The target is putative 2'-deoxynucleoside 5'-phosphate N-hydrolase 1 from Candidatus Bathyarchaeota archaeon: MEDTYLKIYFAGSIRGSEPDREWFQQLIQYIKQYAKVMTEHSFDFSYENEIKKDDTGIYTTDMAWLMKSDVLIAEVTAPSLGVGYEIAKAETWGLPVLLLYRESLNRAPSAILNGNKNLHMIKYNEKPEVFKAIAEFIEALRLDA

The starting design is a 79-residue minibinder: SDEGLPPTERLRRALERYIVRARRAARNALDPAYARRHGISDTRVYILVMRVKIARRMLALLDEDPEMFEREKARFRRR

Here is the predicted structure of the unmutated complex.
């Protein structure tokens, strides 16, 4: 992989419902057109991959990937303590962070995420809006200052 | 020209020059009238501000923790 390729850490609730898993895989495939996705294989839900890793191994691997990444993109519609932890680490390490939240009449995104100016939350209603937001974020990262 | 300077001092001067440019870009983008005139999206404003923060962190690491600076250098150059 060329050194100029963006390295993106994608985060989402791995233990979520089947439709969420398919959505995360769609997002990863879209991002892969423009960048390396460090966490790509974390969203391969094969039984054999999940059995081979212990908790310490998962933590160590994920933190190593995050430390090597240029940005974090997280789907935060479904709550996840693990995703929240990764967001906090990325912020501490000074990474740009894009958060994706699907709007709902019955709920609002967490105030701790939505009110944080070190993060960039995009609220969406329809899935095509997300692909546009990701493309815009990647383009903005590549423009000269 | 930086050619005669030690490697660390060349890096410092390059970071300082970058920070001057990055701060100007961010300041302009944070002005709503300027952003509208130049078609600067909210996403672009966020990235410009983050670039200043990242560059300042790199400059601080150069002084305070050179080993961490070296670990972070490749990431900074990619952004």
């Amino acid at each position: 992989m060329e050194d100029t390729y963006l390295k993106i850490y994608f985060a989402g609730s791995i233990r979520g419902s089947e439709p969420d898993r398919e959505w995360f895989q769609q997002l990863i495939q879209y991002i892969k057109q423009y960048a390396k996705v460090m966490t790509e294989h974390s969203f391969d839900f094969s039984y054999e991959n999940e059995i081979k890793k212990d908790d310490t191994g998962i933590y160590t691997t994920d933190m190593a990937w995050l430390m090597k990444s240029d940005v974090l993109i997280a789907e935060v519609t479904a709550p996840s303590l693990g995703v929240g932890y990764e967001i906090a680490k990325a912020e501490t390490w000074g990474l740009p962070v894009l958060l994706l939240y699907r709007e709902s009449l019955n709920r609002a995104p967490s105030a701790i995420l939505n009110g944080n100016k070190n993060l960039h939350m995009i609220k969406y209603n329809e899935k095509p809006e997300v692909f546009k937001a990701i493309a815009e974020f990647i383009e903005a990262l590549r423009l000269d200052a | 020209s930086d050619e005669g300077l030690p490697p660390t001092e060349r890096l410092r001067r390059a970071l300082e020059r970058y920070i001057v440019r990055a701060r100007r870009a961010a300041r302009n983008a944070l002005d709503p009238a300027y952003a509208r005139r130049h078609g600067i999206s909210d996403t672009r404003v966020y990235i410009l501000v983050m670039r200043v923060k990242i560059a300042r962190r790199m400059l601080a690491l150069l002084d305070e923790d050179p080993e961490m600076f070296e670990r972070e250098k490749a990431r900074f150059r990619r952004r």

The binder's third helix lies across a hydrophobic patch formed by the target's Pro96, Phe137, Ala140 and Leu141, with Asn118 and His120 alongside. Its fourth helix and tail reach the target's surface around Met67 and Asp70. All structures and binding outcomes here are computed predictions, not experimental findings.

## R78E

Binder Arg78, in the fourth helix, forms a salt bridge with target Asp70 but sits near the positive Lys7. Should R78E count as a gain in binding?

No, it is predicted to lose binding, and the mutant cannot be placed reliably. Repulsion from Asp70 probably outweighs any attraction to Lys7.

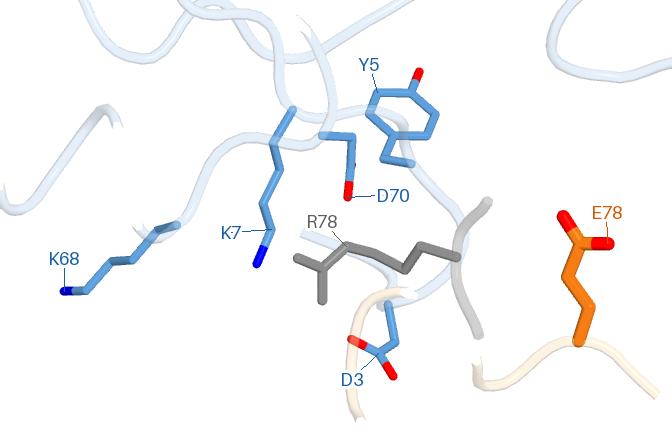
R78E overlaid on the earlier pose, with the old side chain gray, the new one orange and target residues, including Lys7 and Asp70, blue. In every panel, a dashed line is a polar contact in that particular model; the text counts only contacts that most of the models share.

## Y46H

Binder Tyr46, in the third helix, nestles among target Pro96, Asn118, Leu119, His120 and Phe137, and hydrogen-bonds to the backbone of Val97 and Asn118. Does Y46H weaken or strengthen the grip?

It greatly weakens the predicted grip, leaving no dependable pose. Histidine is probably too short and polar to fill this site and reach the same backbone.

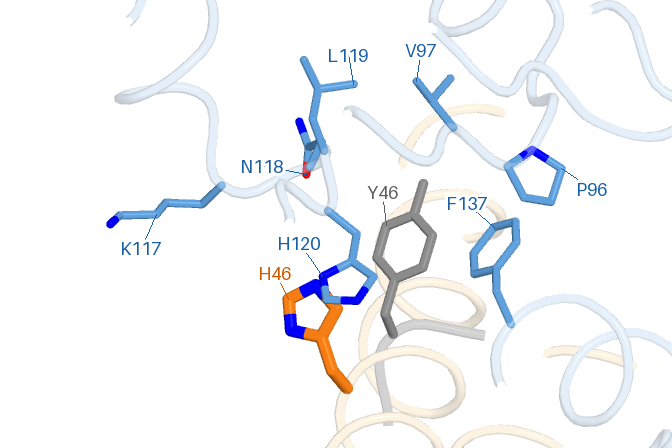
Y46H among target Pro96, Val97, Asn118, His120 and Phe137.

## R71I

Binder Arg71, in the fourth helix, has no lasting contact with the target. How does R71I fare against the starting design?

It is predicted to fare far better, and is carried forward. Ile71 rests against target Met67, while binder Met50 loses touch with target Pro96. A hydrophobic side chain plausibly suits the methionine better than a charged one.

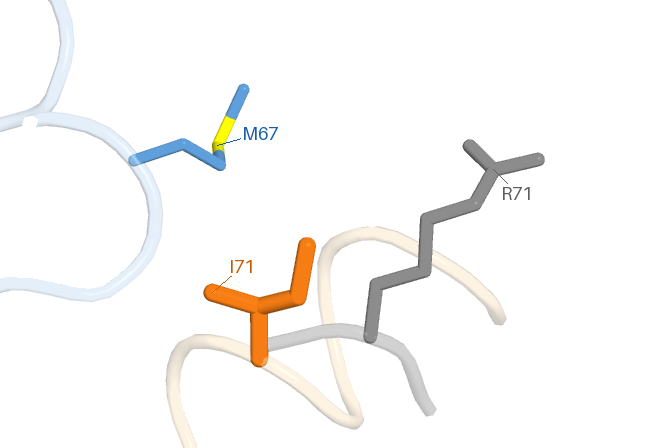
R71I beside target Met67.

## R44K

Binder Arg44, in the third helix, leans on target Ala140 and Leu143 and hydrogen-bonds to their backbone and that of Asp144. Does R44K strengthen or weaken the complex?

Neither, in the model, so arginine stays. Lys44 keeps only the contact and hydrogen bond with Ala140, suggesting that arginine's other interactions add little net benefit.

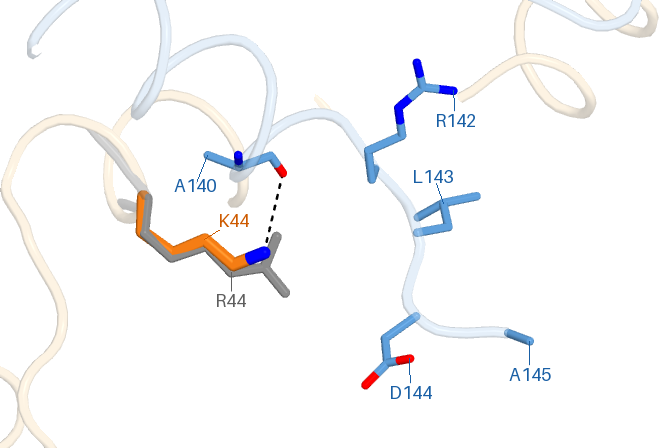
R44K near target Ala140, Leu143 and Asp144.

## E72I

Binder Glu72, in the fourth helix, just grazes target Trp93. What's the binding verdict on E72I?

Unfavorable: much weaker predicted binding. Ile72 finds no steady partner, and other contacts slip, including binder Thr43's packing against target His120 and binder Arg75's hydrogen bond to target Ser69. The glutamate may help position its arginine-rich helix.

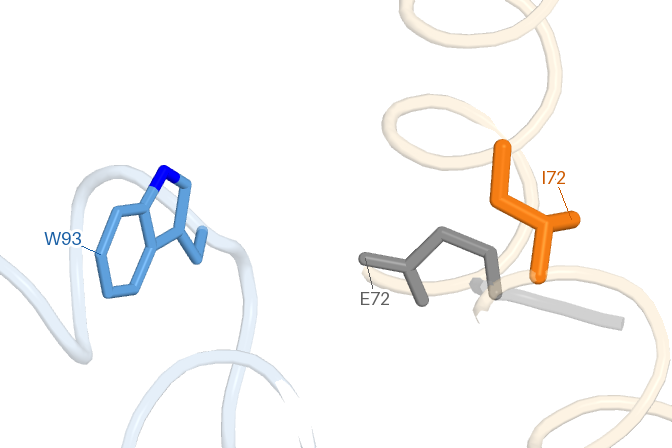
E72I beside target Trp93.

## I47F

Binder Ile47, in the third helix, sits against target Phe137, Ala140 and Leu141. Is I47F a gain, a loss or a wash?

A predicted loss. Phe47 keeps those partners and adds target Pro96, but binder Arg51 loses its hydrogen bond to Leu141. The ring may fit the patch less comfortably despite touching more of it.

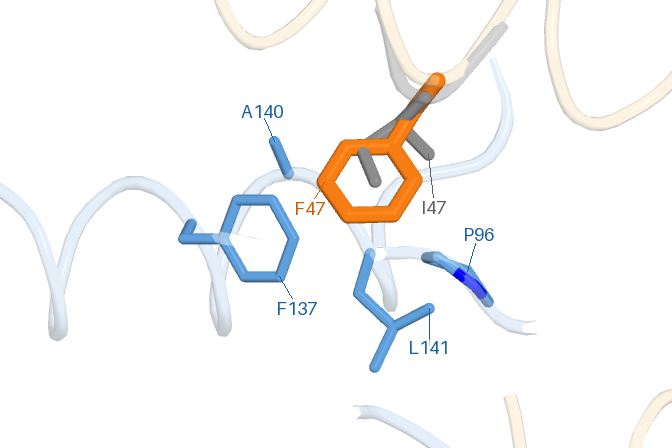
I47F against target Pro96, Phe137, Ala140 and Leu141.

## R51N

Binder Arg51, in the third helix, hydrogen-bonds to the backbone of target Leu141 and Leu143. Is R51N a gain-of-binding mutant?

Yes, it gains predicted binding and joins R71I. Asn51 makes no steady contact, but binder Arg79 leaves target Asp70 to bond with the Leu141 backbone, and binder Arg44 loses its bond to the target's Asp144 backbone. The shorter side chain may make room for the tail.

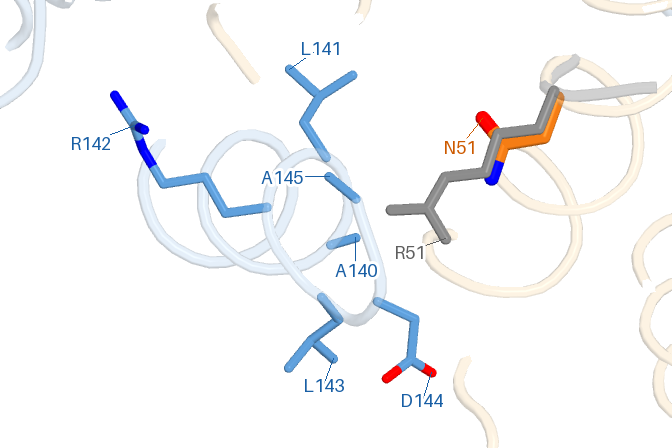
R51N near target Leu141 and Leu143.

## R79D

Arg79, the binder's last residue, now touches target Leu141 as well as bonding to its backbone. Does R79D loosen or tighten the grip?

It loosens the modelled grip sharply. Asp79 holds nothing steadily, and binder Arg78 stops packing against target Lys7 and Asp70. A carboxylate cannot donate arginine's hydrogen bond, which likely contributes.

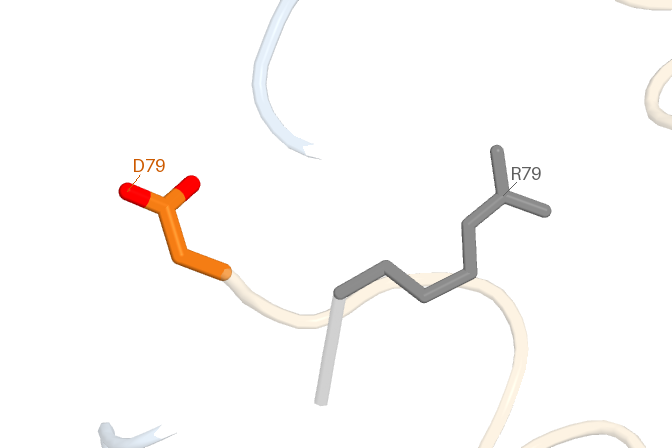
R79D, with the old binder overlaid on the new pose.

## R44Y

Binder Arg44 now bonds to the backbone of target Ala140, touches Leu143 and forms a salt bridge with Asp144. How does R44Y compare with the best design so far?

It fares better in the prediction and is kept. Tyr44 gives up the polar links and lies against Ala140 and Leu143. A broad ring may cover these nonpolar residues better than flexible arginine or lysine.

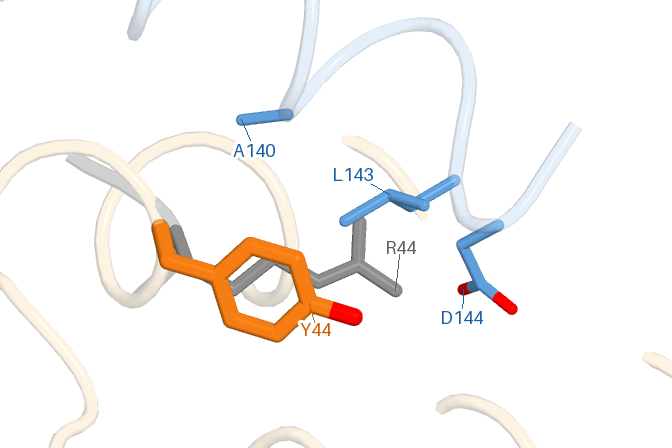
R44Y beside target Ala140, Leu143 and Asp144.

## F76I

Binder Phe76, in the fourth helix, has no consistent target partner. Does F76I strengthen or weaken the complex?

It is predicted to do neither, so phenylalanine stays. Ile76 has no partner either, which probably explains why this hydrophobic swap is tolerated.

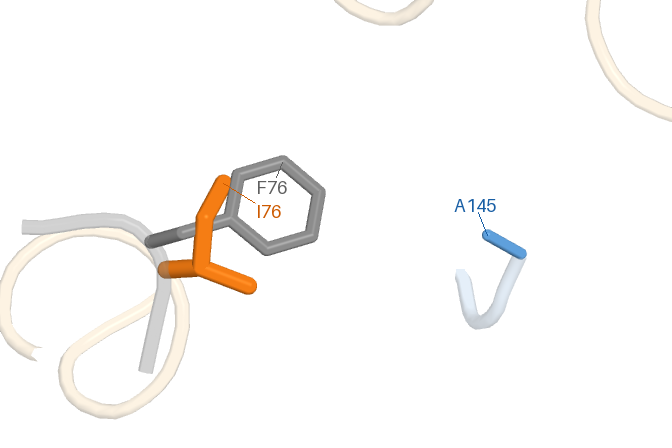
F76I with target Ala145.

## K53V

Binder Lys53, in the third helix, hydrogen-bonds to target Asn118. What's the verdict on K53V?

Unfavorable: binding is expected to be far weaker. Val53 makes no lasting contact. The lost hydrogen bond is a likely cause, and valine is also a poorer helix former.

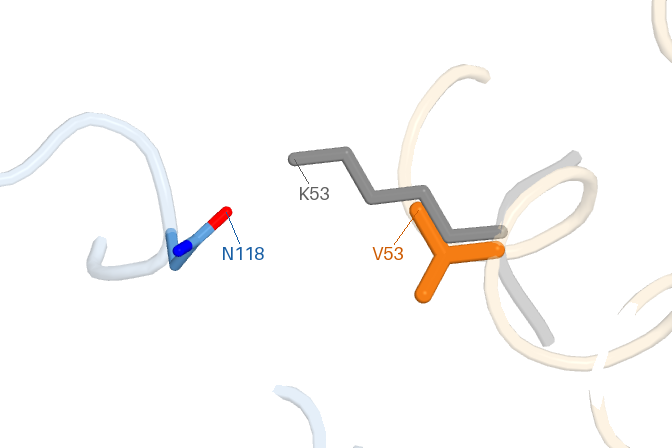
K53V beside target Asn118.

## I47L

Binder Ile47 still meets target Phe137, Ala140 and Leu141. Quick check on I47L: gain, loss or wash?

A computed loss. Leu47 adds target Pro96, and binder Phe76 and Arg79 pick up target Leu143 while binder Tyr44 loses it. As with phenylalanine, extra contacts don't help, suggesting that isoleucine's shape matters.

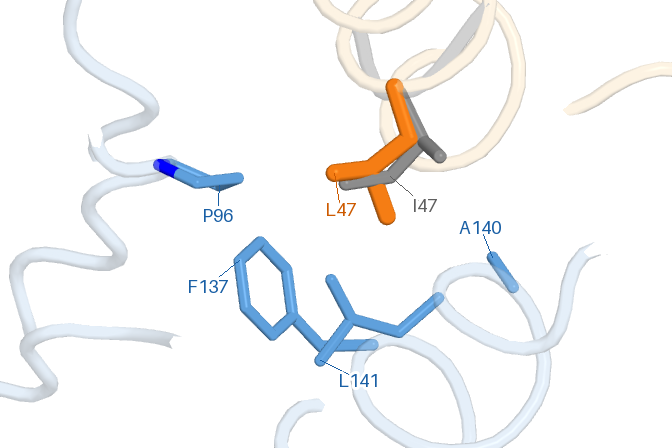
I47L against target Pro96, Phe137, Ala140 and Leu141.

## R79V

Binder Arg79 ties the tail to target Leu141. Should R79V be considered a gain in binding?

No, predicted binding falls steeply, and the pose becomes uncertain. Valine lacks arginine's reach and hydrogen-bond donors, so aspartate's negative charge was probably not the only problem here.

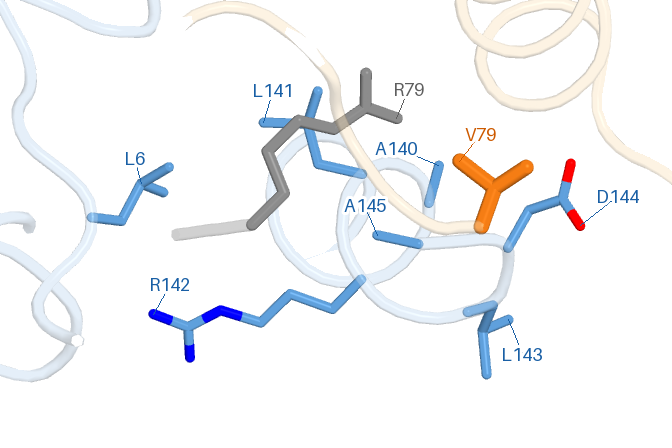
R79V overlaid on the earlier pose, near target Leu141 and Leu143.

## M58A

Binder Met58, in the third helix, makes no sustained target contact. Does M58A weaken or strengthen the grip?

It weakens the predicted grip greatly. Ala58 also stays off the target, and new contacts even appear elsewhere, such as binder Leu48 with target Leu143. The contacts don't explain this result; methionine may support the binder's own fold.

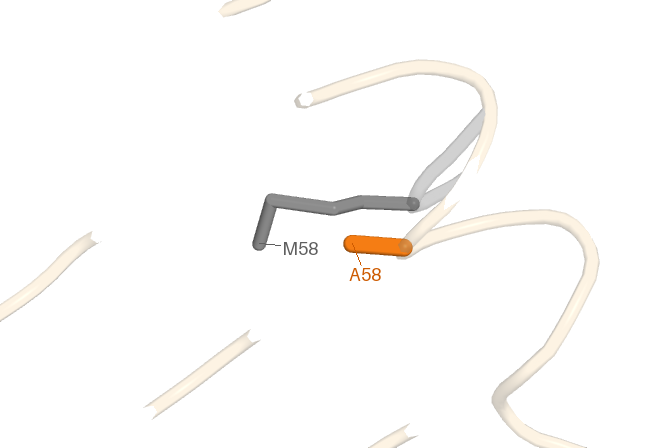
The M58A swap in the binder.

## Y46D

Binder Tyr46 spans target Pro96, His120 and Phe137 while bonding to the Val97 and Asn118 backbone. How does Y46D fare against the best design so far?

Far worse in the model, with no trustworthy placement. Aspartate removes the ring and would put a charge in a partly hydrophobic site. Together with histidine, it suggests a need for tyrosine's size and reach.

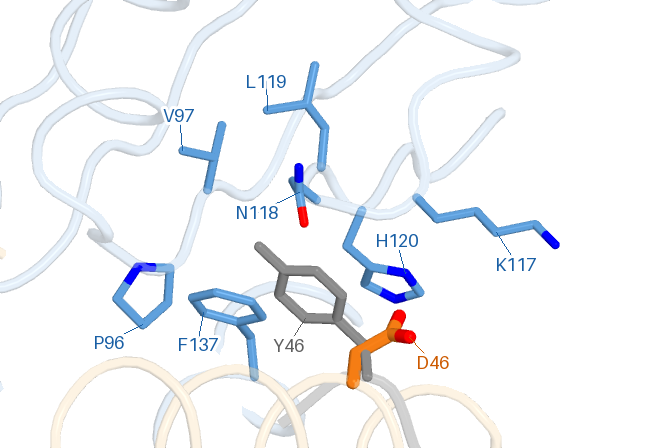
Y46D overlaid on the earlier pose, among target Pro96, Asn118, His120 and Phe137.

## R79F

Binder Arg79 offers target Leu141 both packing and a hydrogen bond. Does R79F strengthen or weaken the complex?

It weakens the predicted complex severely. Phe79 finds no stable contact, and packing is lost between binder Met68 and target Met67, and between binder Arg78 and target Lys7. Bulk apparently cannot replace a long, positive hydrogen-bond donor.

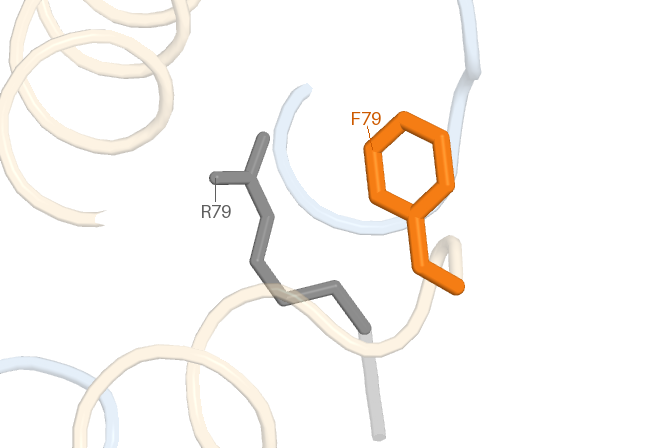
R79F, with the old binder overlaid on the new pose.

## What this target wants

The best design overall is R44Y+R51N+R71I, predicted to bind far better than the start, with a confidently modelled interface: SDEGLPPTERLRRALERYIVRARRAARNALDPAYARRHGISDTYVYILVMNVKIARRMLALLDEDPEMFEIEKARFRRR

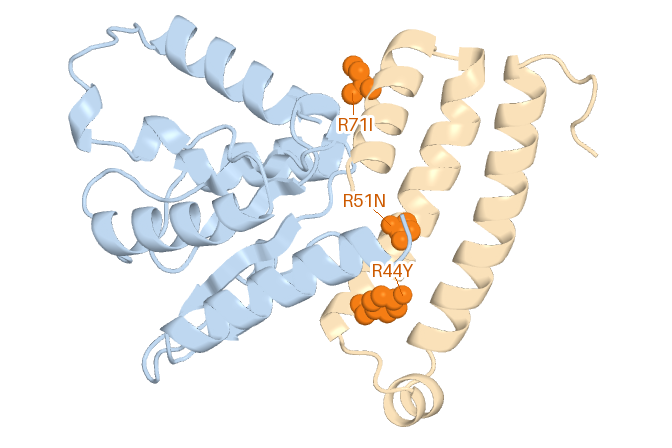
The final complex, with the target pale blue, the binder pale orange and the R44Y+R51N+R71I side chains as orange spheres.

On the binder's third helix, the predictions favor Tyr46 for packing and backbone hydrogen bonds, Ile47 for the hydrophobic patch, an aromatic Tyr44 over target Ala140 and Leu143, and Lys53 reaching target Asn118. At position 51, they prefer the shorter asparagine to arginine.

On the fourth helix and tail, they favor Arg78 beside target Asp70 and Arg79 at the target's Leu141 backbone. Binder Arg75 bonds to the target backbone at Met67 and Ser69, though no mutant tests it. Hydrophobic isoleucine is preferred at binder position 71, although its Met67 contact does not persist in the final model.

The predictions argue against shrinking binder Tyr46, reshaping Ile47, or putting acidic or hydrophobic residues where the tested lysine and arginines supply hydrogen bonds or a salt bridge at positions 53, 78 and 79. They also favor keeping binder Met58 and Glu72, which seem to matter despite having little or no contact with the target.